The target is a response regulator from Sphingobacteriaceae, possibly a single domain of the protein: MAKRILILDDDKDILYFCSIISEELGLEVETSNTTEDIVSQVQAKSPDIILLDNWMPGPGGLKSIALLKGDVRFKHIPIIFFSANNDFDKIAQNSQADVYLKKPFDVTELEQVILKQLNL

The starting binder is a nanobody (VHH) of 125 residues: QVQLVESGGGSVQAGGSLRLSCAASGKTSFTGVVGWFRQAPGKEREGVAALLVRFGATYYADSVKGRFTVSLDNAKNTVYLQMNSLKPEDTALYYCAASEEVTYPLLRPESYDYWGQGTQVTVSA

Co-folded model of the target and the binder:
Amino acid sequence: MAKRILILDDDKDILYFCSIISEELGLEVETSNTTEDIVSQVQAKSPDIILLDNWMPGPGGLKSIALLKGDVRFKHIPIIFFSANNDFDKIAQNSQADVYLKKPFDVTELEQVILKQLNL
Amino acid sequence: QVQLVESGGGSVQAGGSLRLSCAASGKTSFTGVVGWFRQAPGKEREGVAALLVRFGATYYADSVKGRFTVSLDNAKNTVYLQMNSLKPEDTALYYCAASEEVTYPLLRPESYDYWGQGTQVTVSA
Repeated sequence: MAKRILILDDDKDILYFCSIISEELGLEVETSNTTEDIVSQVQAKSPDIILLDNWMPGPGGLKSIALLKGDVRFKHIPIIFFSANNDFDKIAQNSQADVYLKKPFDVTELEQVILKQLNL
Repeated sequence: QVQLVESGGGSVQAGGSLRLSCAASGKTSFTGVVGWFRQAPGKEREGVAALLVRFGATYYADSVKGRFTVSLDNAKNTVYLQMNSLKPEDTALYYCAASEEVTYPLLRPESYDYWGQGTQVTVSA
């Protein structure tokens, strides 16, 4: 079965962009516009990889990463985290995400990171 | 209404560099997507580069990837296209385009609402 990606961002244009890129890579795509109940969302959607933007309604990206990495069921799921935050490097050093992408980034950079994390 | 004005065009020998600028006038800022397009004589207008402003993602046509870079200076409300390692095939009239709503595909002219009048780039062998 194809690998599944969960994309979390509250911007519909970003969700659509990432969905198109992911579908071109042959992935099944799930999207969400909130980090509320992130553990339940991951359990229901069973993703193989997660894309997470820091600017989200709810507990935010860093807390969501911590919740997932603290859960034995889901801590193995790669998490790609991206943000335009002024303190991006400091935030990235203090989080447990597997990959950090600082905006702006090139599309091929995102594609390469996804494929690497999925061993494809 | 958004008005776009390109500048920075000119003549250069192959291997040279140019930086194009696109300024938006009025009170509006770039908020959705900005694109650079070009049209050589006898050819259709083709997309060169695009920037999704809020996401910060850039996308390039294969013919310019690695040589051209699009960027935005929010303080100056100006988009740039840095063109390096220029080739005679890059000779064209270059247009800046923008839209407040993002419409795909990003390198299709139909996806853009606002257009500049163009600036000429000529690359001699």

The site includes a helical stretch of the target bearing Ile14, Phe17, Cys18, Ile20 and Ile21, flanked by the acidic Asp11, Asp13 and Glu24. It also takes in Phe82 on a strand, the loop from Lys103 to Asp106, and the following helix with Val107, Thr108 and Glu111. Numbering is sequential along each chain and follows no antibody scheme. Every structure and binding outcome here is predicted, and none is measured.

The starting nanobody is the first incumbent, the best design so far, against which a new design is judged. F55Q, in its CDR2 loop, is predicted to disfavor binding to the target. An aromatic ring gives way to a polar amide, but neither version can be placed reliably on the target, so no particular contact can be blamed.

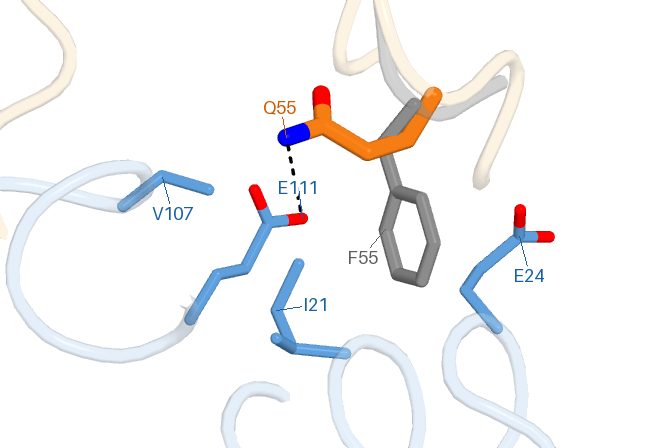
F55Q near target Ile21, Glu24, Val107 and Glu111, with the old binder laid onto the new pose and, as in all close-ups, the old side chain gray, the new one orange and target residues blue. The close-ups each come from a single predicted structure, whose polar contacts are dashed; only those that persist from model to model count as bonds in the text.

If F55W is introduced, the predicted verdict is impairment. Tryptophan keeps the position aromatic but is bulkier. The binding geometry remains uncertain, though the result suggests that aromatic character alone is not enough.

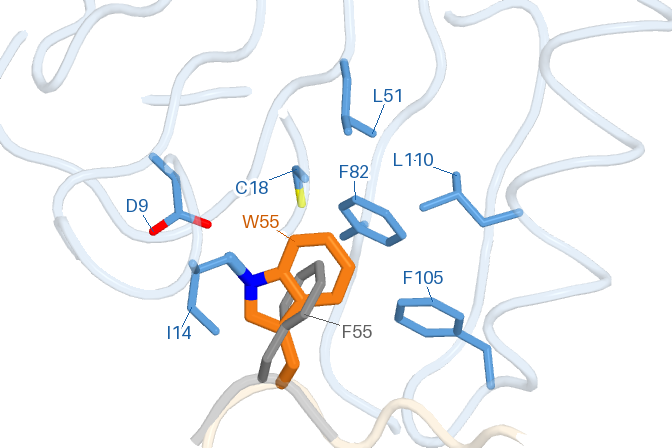
F55W with target Asp9, Ile14, Cys18, Leu51, Phe82, Phe105 and Leu110.

For F55R, the computed effect is unfavorable for binding. Arginine brings a positive charge, which is costly to bury. The site has acidic residues, but there is no dependable model to show whether it reaches one.

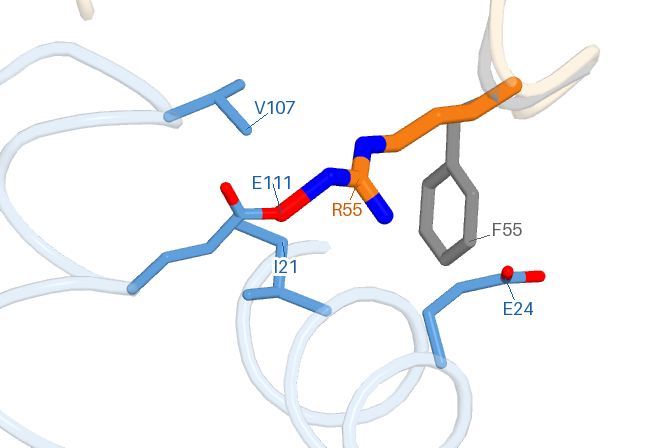
F55R near target Ile21, Glu24, Val107 and Glu111, with the old binder superimposed on the new pose.

When R54H is introduced into the incumbent, predicted binding is weakened. This CDR2 substitution replaces a long cation with a shorter, mostly neutral ring. Losing charge and reach could matter against an acidic surface, although neither complex is defined well enough to tell.

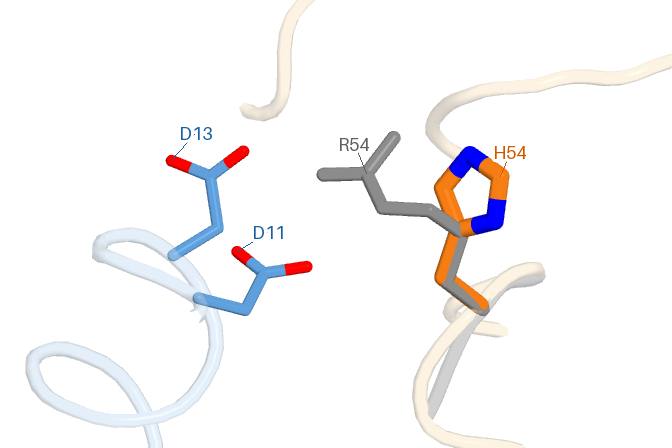
R54H with target Asp11 and Asp13.

Between the incumbent and the F55S variant, the better predicted binder is the incumbent. Serine removes most of the side chain's nonpolar surface, a plausible cost that these uncertain structures cannot confirm.

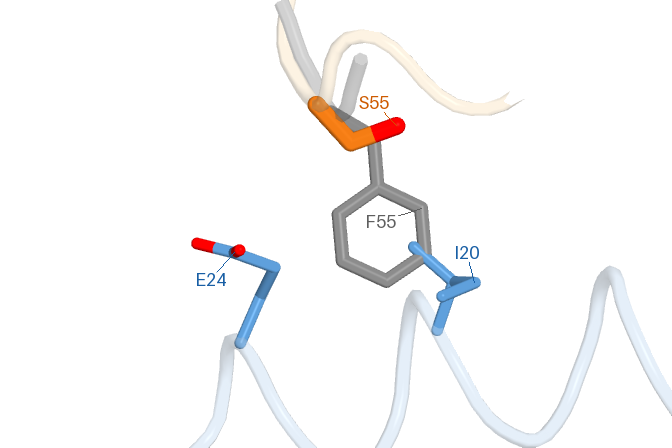
F55S near target Ile20 and Glu24, with the old binder overlaid on the new pose.

A57V, also in CDR2, is modelled as an affinity-reducing change. Branched valine needs more room than alanine, so crowding is possible, but there are no trustworthy contacts to check.

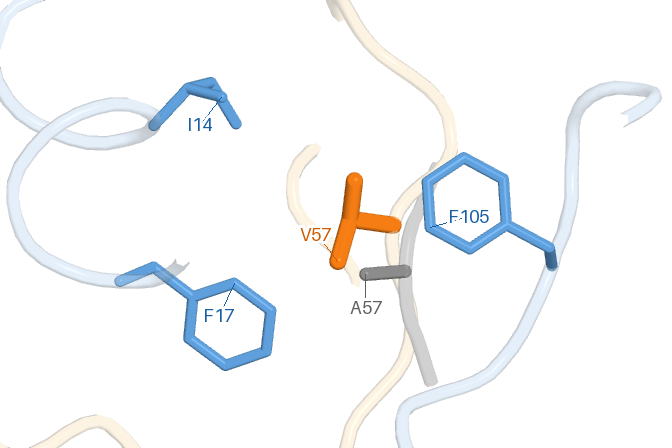
A57V with target Ile14, Phe17 and Phe105.

T58K, one residue further along the binder, is expected to disfavor binding. It exchanges a short, beta-branched side chain for a long, charged one. The nanobody still has no settled position on the target, leaving the cause open.

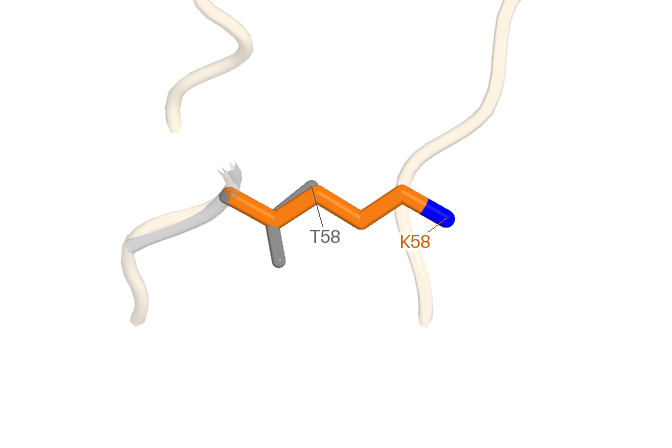
T58K with the old binder laid onto the new pose and no target residue close enough to draw.

If T58H is introduced, the computed verdict is essentially no change. Histidine seems tolerated, but it does nothing to resolve the placement, and the incumbent stays.

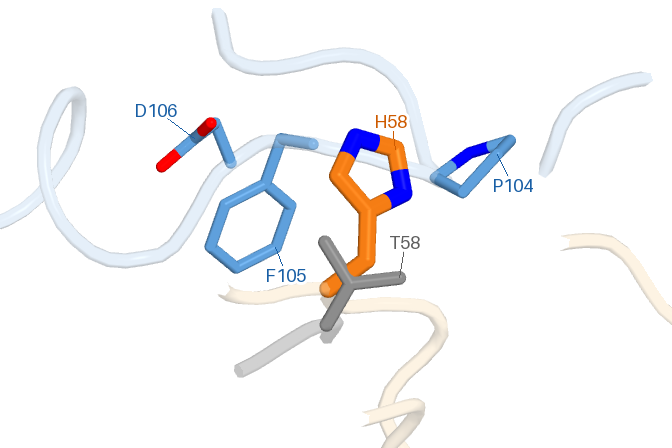
T58H with target Pro104, Phe105 and Asp106.

The predicted effect of T58W is unfavorable for binding. The large indole may be hard to accommodate, though again no reliable contacts explain the result. The starting sequence remains the incumbent.

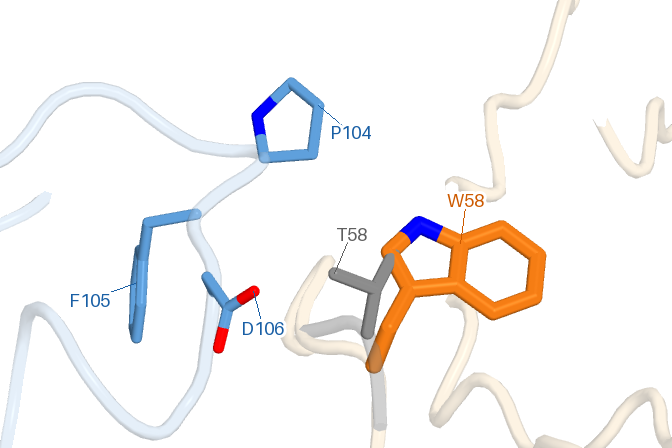
T58W with target Pro104, Phe105 and Asp106.

When L52V is introduced into CDR2, predicted binding is greatly improved. The nanobody now adopts a well-defined pose, with its Val52 resting against target Phe17. Valine is one carbon smaller than leucine and branches closer to the backbone, so its shape may help the loop settle against that ring. With no reliable view of Leu52, this remains an inference. The design becomes the incumbent.

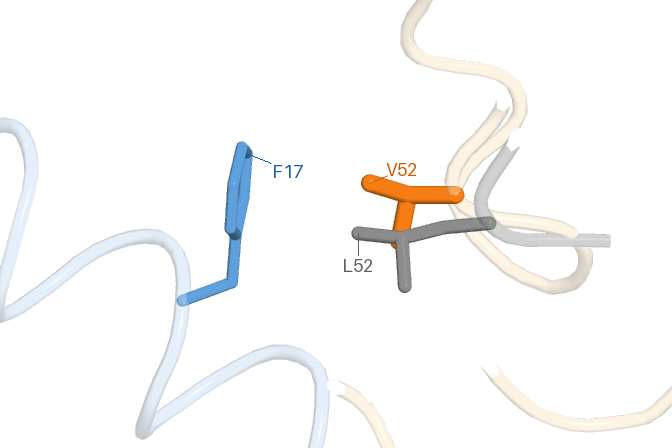
L52V with target Phe17.

Of the new incumbent and its T58V variant, the better predicted binder is the variant. Binder Thr58 makes backbone-to-backbone hydrogen bonds with target Phe105 and Val107, plus a further hydrogen bond to the Phe105 backbone. Valine keeps the backbone pairing, gives up the extra bond and packs against target Asp106. Elsewhere, binder Tyr59 loses contact with target Thr108.

Valine is nearly the same shape as threonine, with a methyl in place of the hydroxyl, and it suits an extended backbone. Preserving the pairing while adding packing may therefore outweigh the lost bond. T58V is carried forward alongside Val52.

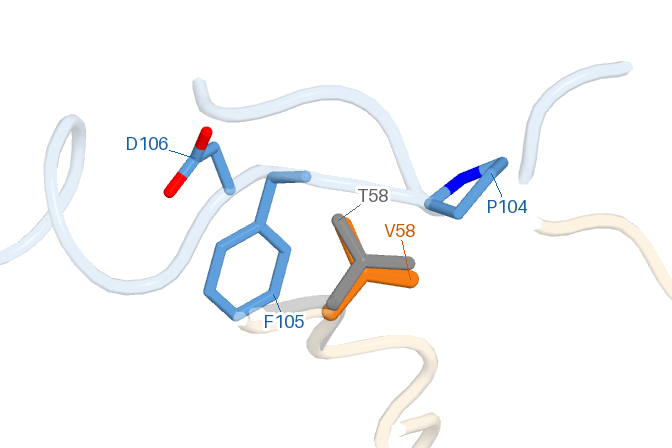
T58V with target Pro104, Phe105 and Asp106.

V52F is computed to be an affinity-enhancing change. Where valine touches only target Phe17, phenylalanine reaches Asp13 and Ile14 as well. Binder Ala57 also comes against Phe17, while binder Phe55 loses contact with target Lys103, and the salt bridge from binder Lys65 to target Asp106 disappears.

Broader coverage of the helix plausibly pays for those losses. Notice that the earlier gain from valine cannot simply mean that this position needs a small residue, since the larger, flat ring does better still. Phe52 joins Val58 in the incumbent.

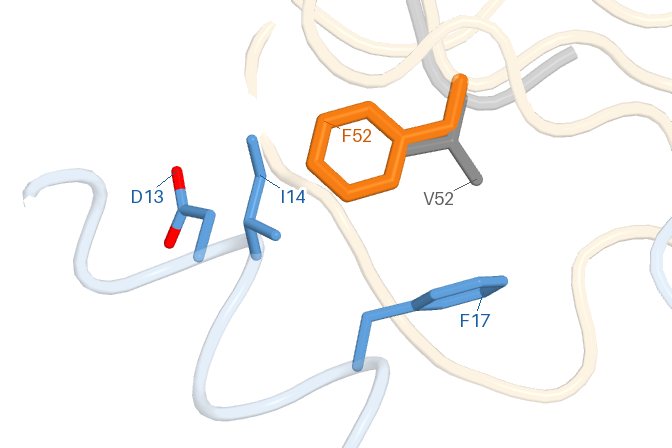
V52F with target Asp13, Ile14 and Phe17.

F52N is predicted to disfavor binding strongly. The ring that covers target Asp13, Ile14 and Phe17 is gone, and the whole complex becomes uncertain again. A small polar amide is probably a poor partner for this largely nonpolar patch. Hydrophobicity is unlikely to be the whole story, however, because the starting design with leucine also lacks a defined pose. Phe52 stays.

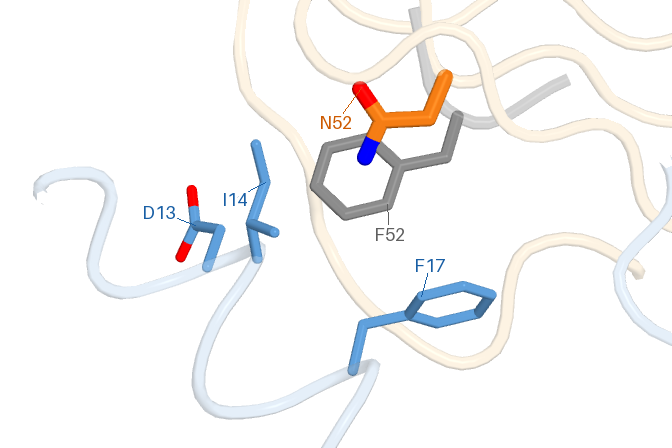
F52N with target Asp13, Ile14 and Phe17.

If F55I is introduced, the predicted verdict is severe impairment. In the incumbent, binder Phe55 nestles among target Ile14, Phe17, Cys18, Phe82 and Phe105. Isoleucine keeps Ile14, Phe17 and Phe105 but no longer reaches Cys18 or Phe82. The losses extend to CDR3, where binder Tyr104 gives up its hydrogen bond and packing with target Glu24, and binder Leu106 parts from target Phe17.

The likely reading is that phenylalanine fills a hydrophobic pocket to a depth isoleucine cannot, steadying the rest of the interface. A close fit would also be consistent with the poorer results for glutamine, arginine, serine and the bulkier tryptophan in the starting background. The incumbent keeps Phe55.

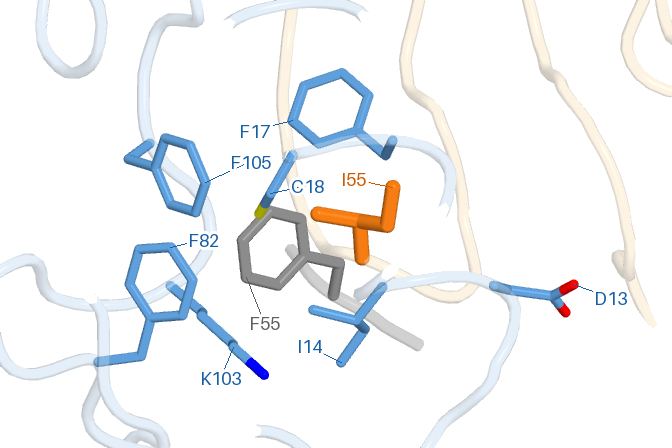
F55I with target Asp13, Ile14, Phe17, Cys18, Phe82, Lys103 and Phe105.

For Y59Q, in CDR2, the computed effect is favorable for binding. Binder Tyr59 leans on target Val107, whereas glutamine makes no persistent contact with the target, so the local contacts do not explain the gain. Elsewhere, binder Phe55 regains target Lys103, and packing is gained between binder Val58 and target Asp106 and between binder Val102 and target Phe17. Binder Tyr60 loses target Asp106, and binder Tyr104 loses its hydrogen bond to target Glu24. Removing the ring may let the nanobody seat itself a little differently. The substitution is kept.

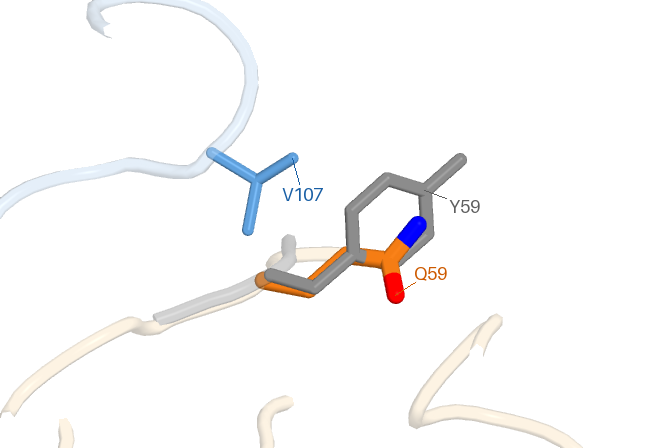
Y59Q with target Val107.

The best design overall is thus L52F+T58V+Y59Q, which has a confidently modelled interface and is predicted to bind far better than the start: QVQLVESGGGSVQAGGSLRLSCAASGKTSFTGVVGWFRQAPGKEREGVAALFVRFGAVQYADSVKGRFTVSLDNAKNTVYLQMNSLKPEDTALYYCAASEEVTYPLLRPESYDYWGQGTQVTVSA

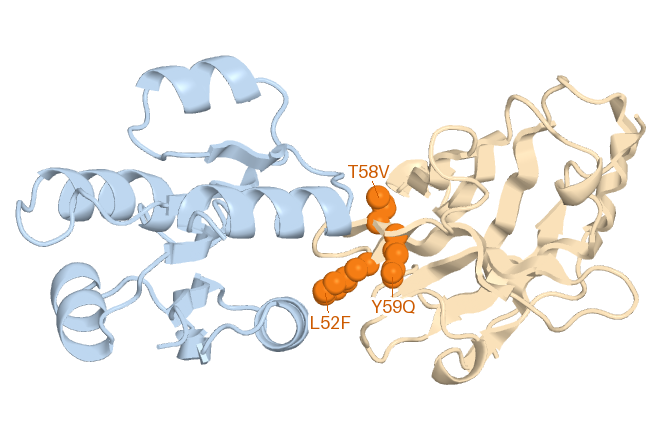
The whole final complex, with the target pale blue, the binder pale orange and the side chains that differ from the start shown as orange spheres.

The predictions favor a binder that covers the nonpolar surface around target Ile14, Phe17 and Phe105 with well-fitted rings. Phenylalanine is the best residue tried at both binder position 52, where it lies across the helix, and position 55, where it reaches target Cys18 and Phe82. Beside these rings, binder Gly56 and Val58 pair their backbones with that of target Phe105, and Val58 also pairs with Val107. A small alanine at 57 and a compact, nonpolar, beta-branched residue at 58 suit this segment. Position 59 needs no steady contact of its own and does better with glutamine than tyrosine.

Around that core, binder Arg54 forms salt bridges with target Asp11 and Asp13, which argues for keeping a long, positive side chain there. In CDR3, binder Val102, Tyr104 and Leu106 all meet target Phe17, and Tyr104 extends over target Ile20, Ile21, Glu24 and Val107 while hydrogen bonding to Glu111. These CDR3 positions are never varied, so their preferences are untested.

The substitutions to avoid most, according to the predictions, are asparagine at 52 and isoleucine at 55. With less structural support, they also discourage leucine at 52, histidine at 54, polar or oversized residues at 55, valine at 57, and lysine or tryptophan at 58.